What this nanobody needs against a DUF1905 domain

The target is a DUF1905 domain-containing protein from Cytophagaceae, and the binder is a nanobody of 120 residues. The chemical problem is a mixed surface. The target offers many positive charges here, K34, R35, R118, R120, R154 and K155 among them, but between them lie greasy or flat patches such as P12, M15, Y124 and P153. A binder has to answer the charges and also fill the patches. Which side chains do that, and where?

The nanobody meets this surface mostly with its three variable loops, CDR1, CDR2 and CDR3. Residues are numbered sequentially along each chain. Every structure and every outcome below is computed; nothing here has been measured. Each mutant is compared with the baseline, the best design so far, and replaces it only if it is predicted to be better.

Target sequence: MITFETRIHTVPGPMQVVEIPADVAEAWLPVNGKRCLYKLFDGELYHGGFIHNGLGGYQLIIGKKARDAAGVSAGSAVTITLSPDTSRYGCDMPDELAEVLATDPKANDVFHALTPGRQRSLIYLVTAVKSTDKRIDRSLKIAEALHLGLTDPRKILPSNP

Starting nanobody, the first baseline: QVKLQQSGGGLVQPGGSLRLSCAASESVSDDNYRGWYRQAPGNQRELVATISTDGITDYADSVKGRFTISRDNAKNTVYLQMNNLEPGDTAVYYCNLLIIIDGEPPFTYWGQGTQVTVSS

Backbone model:
């Protein structure tokens, strides 16, 4: 576990991020890779990942759930604690997609042969909607696409948001 | 805000070739997808080619074997090599960046568009 103090700032997207101190990144990455659990202050743990900042360093995206729970935004000073993420996907797998894959061995095999980042991209298509019916529909479309070897979100959901 | 700057395009005879380029001002996520769309007059914009961060490509059936998408991650630039061009390839070509982030709506960015005209 590593704790550091920092400040949230906005980058294009727009996204709210913190810079990862160079010494923290040098200690963290060889052991844990780019995925982590993070918390703000003594709050709840959230899934996260290091991204390049374009200047030879790394940033961590601070998600809306974490920001809302802690009452922070761009400009806020925060304390960040990093923990190893041992979860299978580096994010929460929705029940609807899990069930579709569990009942479709071919789609399941293709899904689990994808890189972790592509797995997360498909998971996020499902979690981007909230209703069970919409999540089931997206999960079935993902499974159909996997049968065809299609993993690009724009091919799976072409009438995108 | 991410900006996509396109270059290339122009007028070419049937059977000719063109290379399009699209530079992004920065990369913000490992979970991003780059691509090319095109729109001919009176038609809907259609997906032509896609490439993931790790280099996995996909193509519309109408361009398979003739077009090749590639990327240079160090320059945040994608390319579309278009060979054996046909009059039906005449369109405005747009590069595209799709960013998918947990807990956020997907972000879609477009280049300014580049005219490709294949004379008949």
């Amino acid at each position: 576990m590593i704790t550091f103090e920092t400040r949230i700032h906005t980058v294009p997207g727009p996204m709210q991020v913190v810079e990862i101190p160079a010494d923290v990144a040098e200690a963290w990455l060889p052991v844990n890779g780019k995925r982590c659990l993070y918390k703000l202050f003594d709050g709840e743990l959230y899934h996260g990942g290091f991204i390049h900042n374009g200047l030879g360093g790394y940033q961590l995206i601070i998600g809306k759930k974490a920001r809302d729970a802690a009452g922070v935004s761009a400009g806020s000073a925060v304390t960040i604690t990093l923990s190893p993420d041992t979860s299978r996907y580096g994010c929460d797998m929705p029940d609807e997609l899990a069930e579709v894959l569990a009942t479709d061995p071919k789609a399941n095999d293709v899904f689990h042969a994808l890189t972790p980042g592509r797995q997360r991209s498909l998971i996020y298509l499902v979690t981007a909607v909230k209703s069970t019916d919409k999540r089931i529909d997206r999960s079935l479309k993902i499974a159909e696409a996997l049968h065809l070897g299609l993993t690009d979100p724009r091919k799976i959901l072409p009438s995108n948001p | 805000q991410v900006k996509l700057q396109q270059s290339g395009g122009g007028l070419v005879q049937p059977g000719g070739s063109l290379r399009l380029s699209c530079a992004a001002s920065e990369s913000v996520s490992d979970d991003n997808y780059r691509g090319w769309y095109r729109q001919a007059p009176g038609n809907q914009r259609e997906l032509v080619a896609t490439i993931s961060t790790d280099g996995i490509t996909d193509y519309a059936d109408s361009v398979k074997g003739r077009f090749t998408i590639s990327r240079d991650n160090a320059k945040n630039t994608v390319y579309l090599q278009m060979n054996n061009l046909e009059p039906g390839d005449t369109a405005v070509y747009y590069c595209n960046l799709l960013i998918i982030i947990d807990g956020e709506p997907p972000f879609t960015y477009w280049g300014q568009g580049t005219q490709v005209t294949v004379s008949s």

Problem: V28 sits in CDR1 and packs against the target's M15. Take V28->P, which swaps one small greasy residue for a more rigid one. Would it hurt how this binder sticks to the target?

Solution: No, likely no real effect, so the baseline stays. P28 loses M15 and only brushes H52. Perhaps the valine's contact was contributing little.

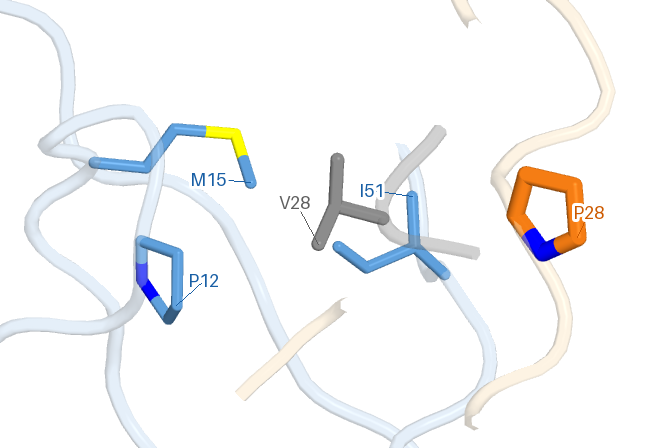
V28->P, with the old side chain in gray, the new one in orange and the target's P12, M15 and I51 in blue. Only one of the repeated predictions is pictured each time, with dashes for its possible hydrogen bonds; the text counts only contacts that most of the models share.

Problem: T108 is in CDR3 and has no steady contact with the target. The mutation T108->S trims away a methyl group and keeps the hydroxyl. Does it improve binding to the target?

Solution: No, it is predicted to make binding worse, and the baseline stands. The model no longer settles on a definite way of docking. The contacts don't explain why, since the threonine held nothing steadily.

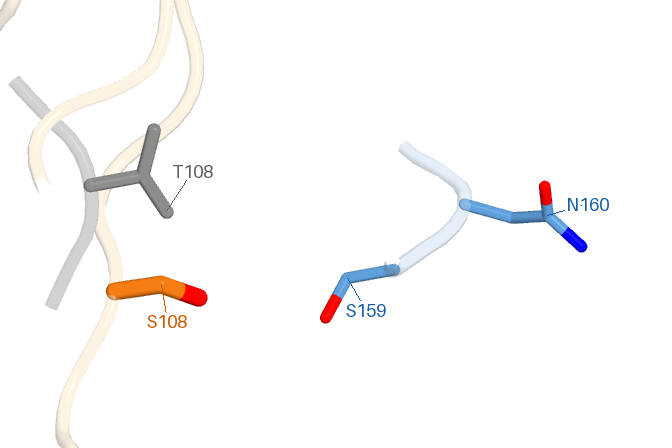
T108->S, shown near the target's S159 and N160.

Problem: F107, also in CDR3, lays its aromatic ring against the target's G13. Please excuse the basic question, but what does F107->N do to affinity for the target?

Solution: It reduces it, according to the prediction, and the baseline is kept. No trustworthy docked arrangement emerges. Asparagine is smaller and polar, so it probably cannot replace the greasy surface that phenylalanine offers G13.

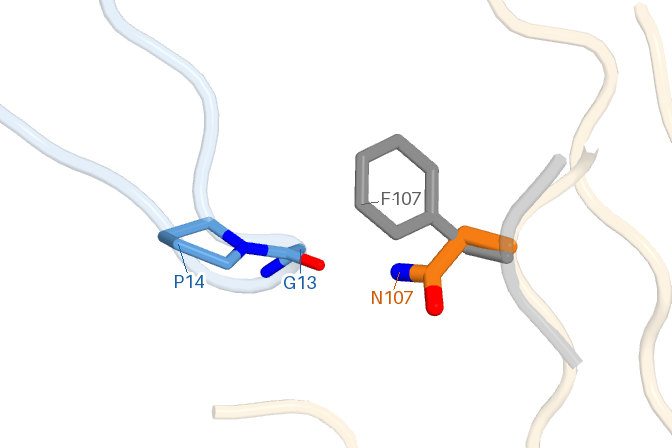
F107->N laid onto the earlier design's pose, with the target's G13 and P14.

Problem: D31 in CDR1 makes only glancing contact with the target's G117, R120 and Y124. D31->E keeps the negative charge and lengthens the side chain by one carbon. Would that hurt how this binder sticks to the target?

Solution: No, it should help, and this mutant becomes the baseline. E31 forms salt bridges with R35 and R120, and elsewhere the binder's L47 now packs on R154. The likely reason is reach: the same charge now meets two arginines.

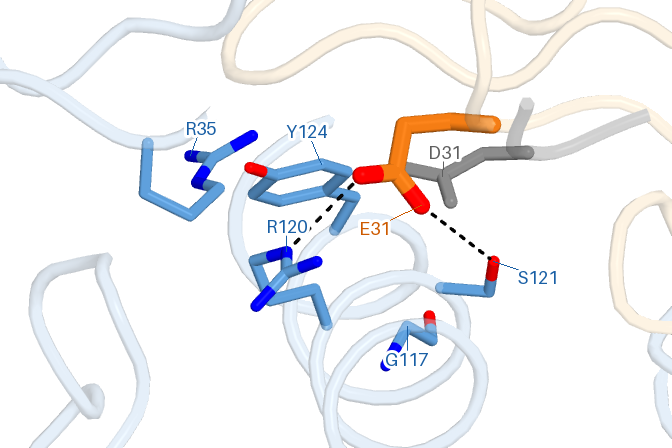
D31->E, with the target's R35, G117, R120, S121 and Y124.

Problem: I100 in CDR3 packs on the target's S121, Y124 and P153. I100->F exchanges a branched greasy side chain for a flat aromatic one. Does it improve binding to the target?

Solution: No, it's predicted to be roughly neutral, so isoleucine stays in the baseline. F100 keeps all three contacts and adds L125, while E31 also packs on R120. Both side chains are large and greasy, which may be all this spot asks for.

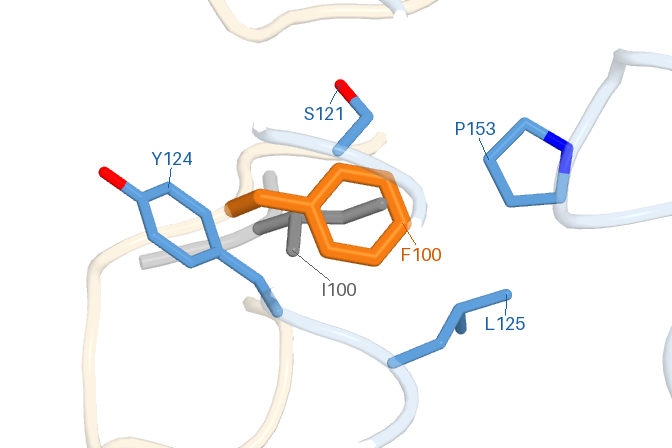
I100->F, with the target's S121, Y124, L125 and P153.

Problem: S27 in CDR1 lies lightly against the target's H52 and G54. Please excuse another basic question, but what does S27->Q, a longer polar side chain, do to affinity for the target?

Solution: It is expected to leave it alone, and the baseline is unchanged. Q27 does pack more firmly on H52. One more polar contact at this edge seems to add little.

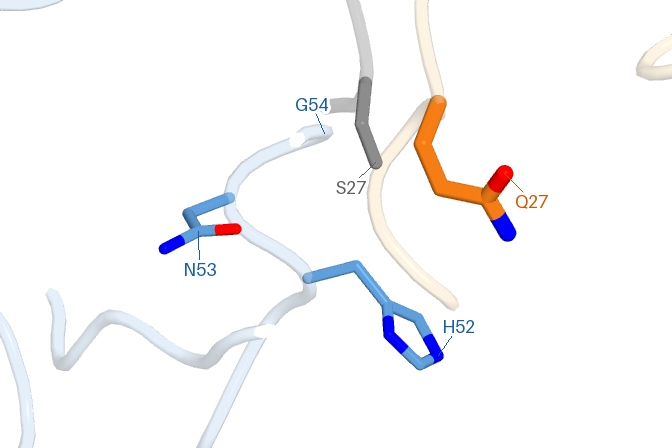
S27->Q, with the target's H52, N53 and G54.

Problem: Return to T108 in CDR3, still without a steady partner. T108->D puts a negative charge there. Would it hurt how this binder sticks to the target?

Solution: No, likely no real effect, and the baseline remains. D108 just grazes S159. Some contacts disappear elsewhere: Y33 no longer packs on D152, D58 no longer packs on K155, and the backbone of Y59 gives up its hydrogen bond to K155. The contacts don't show what offsets those losses.

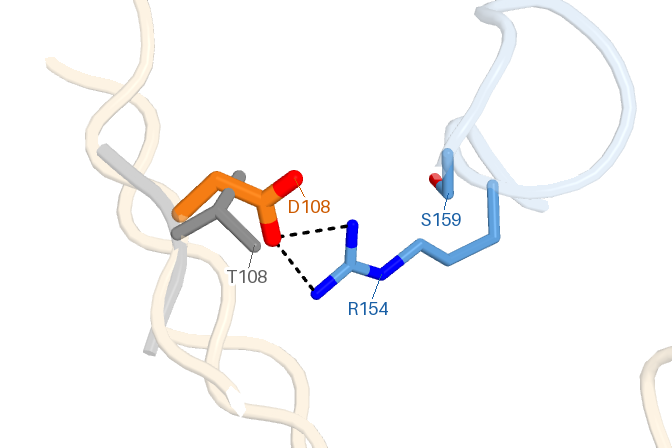
T108->D, with the target's R154 and S159.

Problem: D102 in CDR3 packs on the target's Y124. D102->I removes the charge and puts a greasy side chain in its place. Does it improve binding to the target?

Solution: No, it is predicted to make binding much worse, so the aspartate is kept. The computed complex loses its definite shape. This position probably needs a polar or charged group, though the single contact with Y124 hardly accounts for so large a drop.

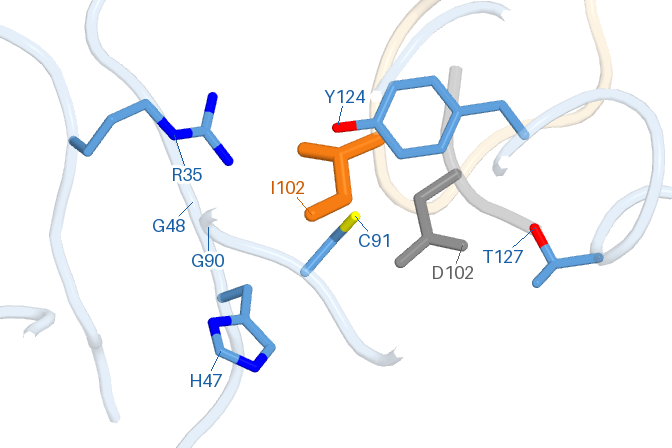
D102->I, with the target's R35, H47, G48, G90, C91, Y124 and T127.

Problem: S52 in CDR2 makes a hydrogen bond to the target's R118. S52->Y brings in a much larger side chain, aromatic but still carrying a hydroxyl. What, if the question isn't too basic, does it do to affinity for the target?

Solution: It raises it, by the model's reckoning, and this mutant becomes the baseline. Y52 packs on G117 and R118 and hydrogen-bonds to the backbone of G117. D30 also gains packing on K34. The larger ring likely covers more of the target while its hydroxyl stays useful.

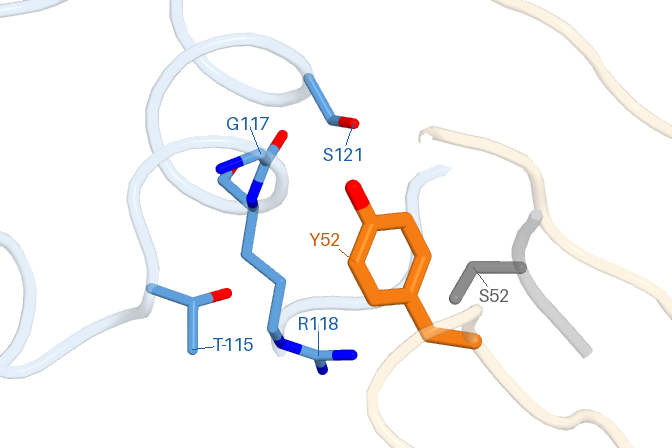
S52->Y, with the target's T115, G117, R118 and S121.

Problem: D54 in CDR2 both packs on the target's T115 and hydrogen-bonds to it. Would D54->I hurt how this binder sticks to the target?

Solution: Yes, it's predicted to hurt badly, and the baseline holds. The modelled partners no longer find a dependable fit. Isoleucine's side chain cannot form the hydrogen bond to T115, which is a plausible cause.

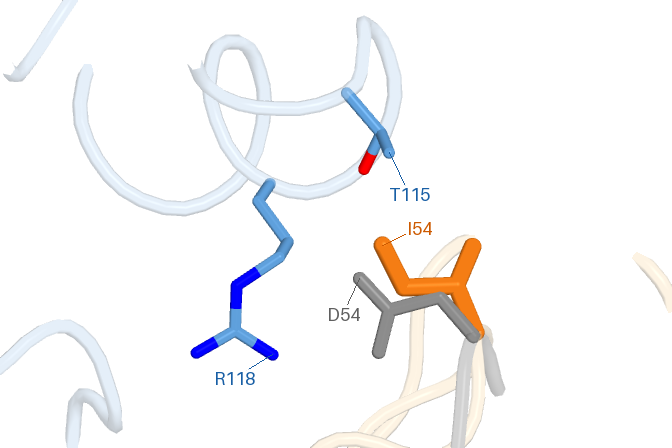
D54->I laid onto the earlier design's pose, with the target's T115 and R118.

Problem: Y52, now part of the baseline, packs on the target's G117 and R118 and hydrogen-bonds to the backbone of G117. Y52->Q keeps polarity but drops the ring. Does it improve binding to the target?

Solution: No, the prediction is much worse binding, so the tyrosine stays. The docked arrangement becomes uncertain. Since glutamine can still hydrogen-bond, the missing aromatic surface is the likelier loss.

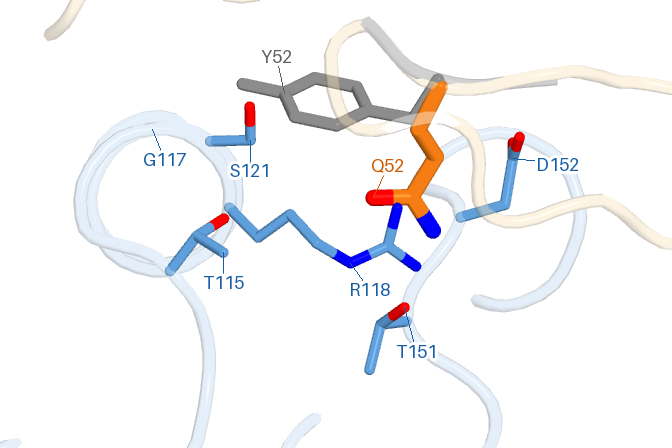
Y52->Q laid onto the earlier design's pose, with the target's T115, G117, R118, S121, T151 and D152.

Problem: T50 in CDR2 hydrogen-bonds to the target's D152 and packs on D152 and R154. T50->E is longer and negatively charged. Forgive the simple question, but what does it do to affinity for the target?

Solution: It is predicted to reduce it sharply, and threonine is retained. The model cannot place the binder with any assurance. A negative charge next to D152, itself negative, probably meets repulsion, even with R154 nearby.

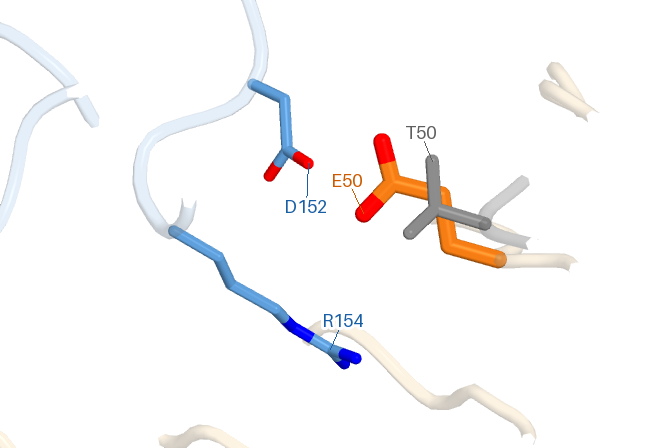
T50->E, with the target's D152 and R154.

Problem: L98 in CDR3 packs on the target's P153 and R154. L98->G removes the whole side chain. Would that hurt how this binder sticks to the target?

Solution: Yes, a large loss is predicted, and the baseline is untouched. The computed pose falls into doubt. Glycine has nothing to lay against P153 and R154, so lost greasy contact is the natural suspect.

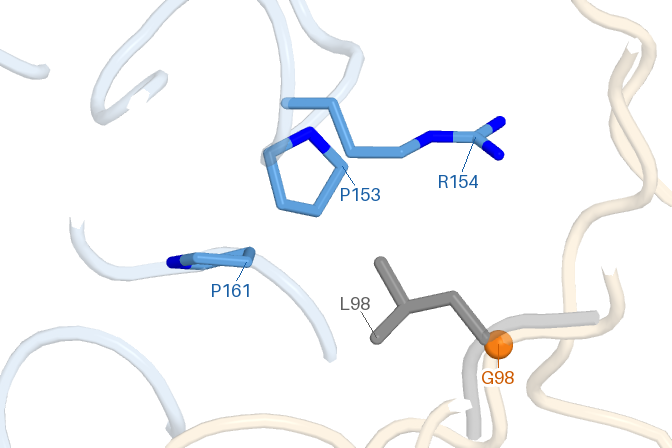
L98->G laid onto the earlier design's pose, with the target's P153, R154 and P161.

Problem: S29 in CDR1 only skims the target's I51, with the positive K34 in the neighborhood. Does S29->D improve binding to the target?

Solution: No, it is predicted to make binding worse, so serine stays. Yet D29 forms a salt bridge with K34 and a hydrogen bond to H52. Meanwhile D30 stops packing on K34, and Y33 loses its hydrogen bond to S121. Perhaps the new contacts don't repay the old ones.

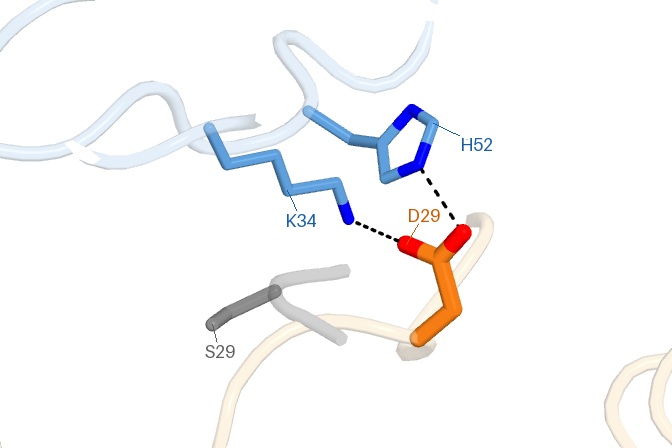
S29->D, with the old binder laid onto the new pose and the target's K34 and H52.

Problem: Y33 in CDR1 hydrogen-bonds to the target's S121 and packs on S121, D152 and P153. At the risk of asking something basic, what does Y33->G do to affinity for the target?

Solution: It is expected to reduce it severely, and the baseline keeps its tyrosine. No clear docking survives in the model. Glycine gives up both the ring and the hydroxyl, and so every side-chain contact listed.

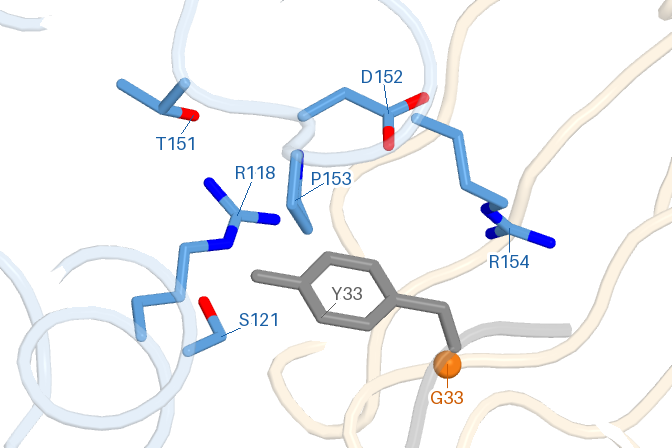
Y33->G, with the target's R118, S121, T151, D152, P153 and R154.

Problem: Now keep some bulk at the same place. Y33->R is long and positively charged, and the target's D152 is close by. Would it hurt how this binder sticks to the target?

Solution: Yes, and the predicted damage is again large, so the baseline stays. The pose is once more unreliable. Size and a charge near D152 evidently don't stand in for tyrosine; its aromatic ring is probably what is missed.

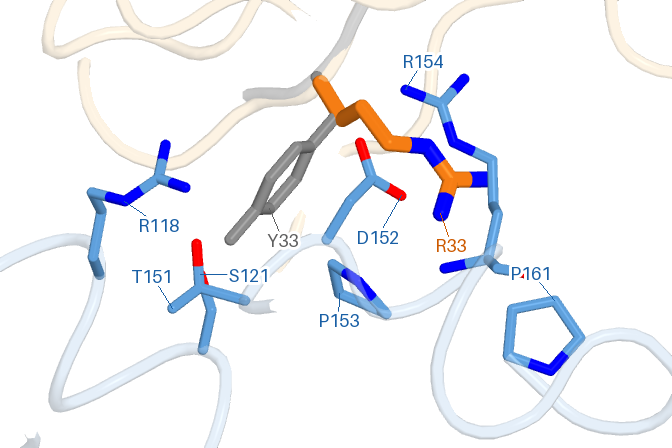
Y33->R laid onto the earlier design's pose, with the target's R118, S121, T151, D152, P153, R154 and P161.

Problem: P106 in CDR3 has only slight contact with the target's P161. P106->A is a modest trim. Does it improve binding to the target?

Solution: No, binding is predicted to be much worse, and proline is kept. The model loses its grip on how the two proteins meet. So light a contact doesn't explain so heavy a loss.

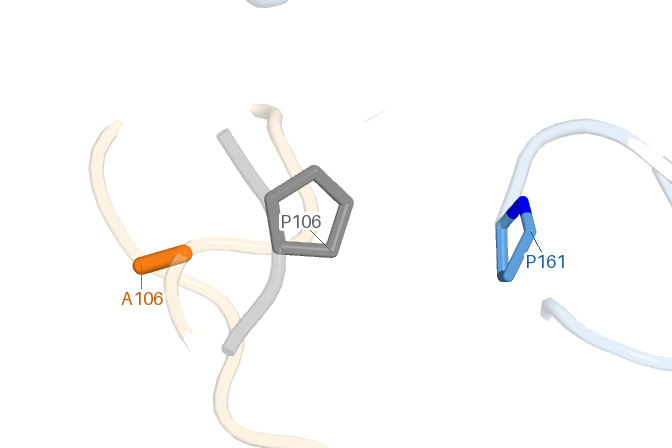
P106->A laid onto the earlier design's pose, with the target's P161.

Problem: I56 in CDR2 packs on the target's R118. I56->W substitutes a much larger aromatic side chain. A basic question once more: what does it do to affinity for the target?

Solution: It raises it, with a large predicted gain, and this mutant becomes the baseline. W56 packs on both R118 and D152. Elsewhere E26 packs on P12, and D30 trades its packing on K34 for hydrogen bonds to H52, side chain and backbone. The broad ring probably covers more of the target than isoleucine could.

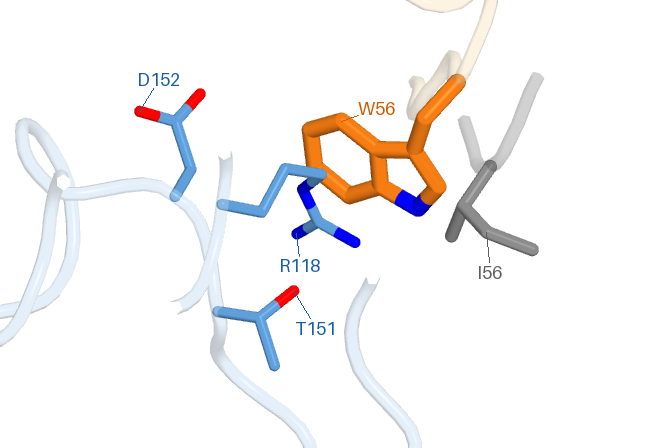
I56->W, with the target's R118, T151 and D152.

The best design overall is therefore the starting nanobody with D31->E + S52->Y + I56->W. It is predicted to bind far better than the start, through a confidently modelled interface.

Final nanobody: QVKLQQSGGGLVQPGGSLRLSCAASESVSDENYRGWYRQAPGNQRELVATIYTDGWTDYADSVKGRFTISRDNAKNTVYLQMNNLEPGDTAVYYCNLLIIIDGEPPFTYWGQGTQVTVSS

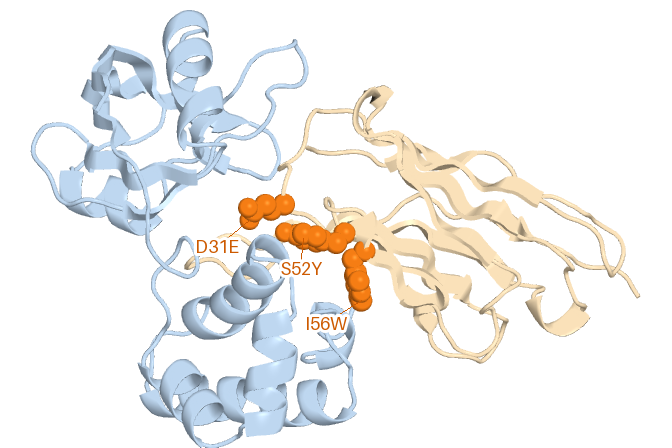
The whole final complex, with the target in pale blue, the binder in pale orange and the side chains that differ from the start as orange spheres.

What does this target want from a binder? The predictions favor broad aromatic side chains in CDR2, tyrosine at 52 and tryptophan at 56, lying over R118 and its neighbors. In CDR1 they favor tyrosine at 33, where neither glycine nor arginine serves, and glutamate at 31, long enough to pair with R35 and R120. In CDR3 they favor greasy side chains: leucine at 98, phenylalanine at 107, and either isoleucine or phenylalanine at 100.

Polar positions matter too. Keep aspartate at 54 for T115 and at 102 beside Y124, and keep the small, uncharged threonine at 50 next to D152. Avoid greasy replacements at 54 and 102, and avoid an acid at 50. An extra acid isn't automatically welcome near a lysine either, as position 29 shows. Positions 27 and 28 tolerate the changes tried. Positions 106 and 108 call for caution, because their contacts don't explain their outcomes.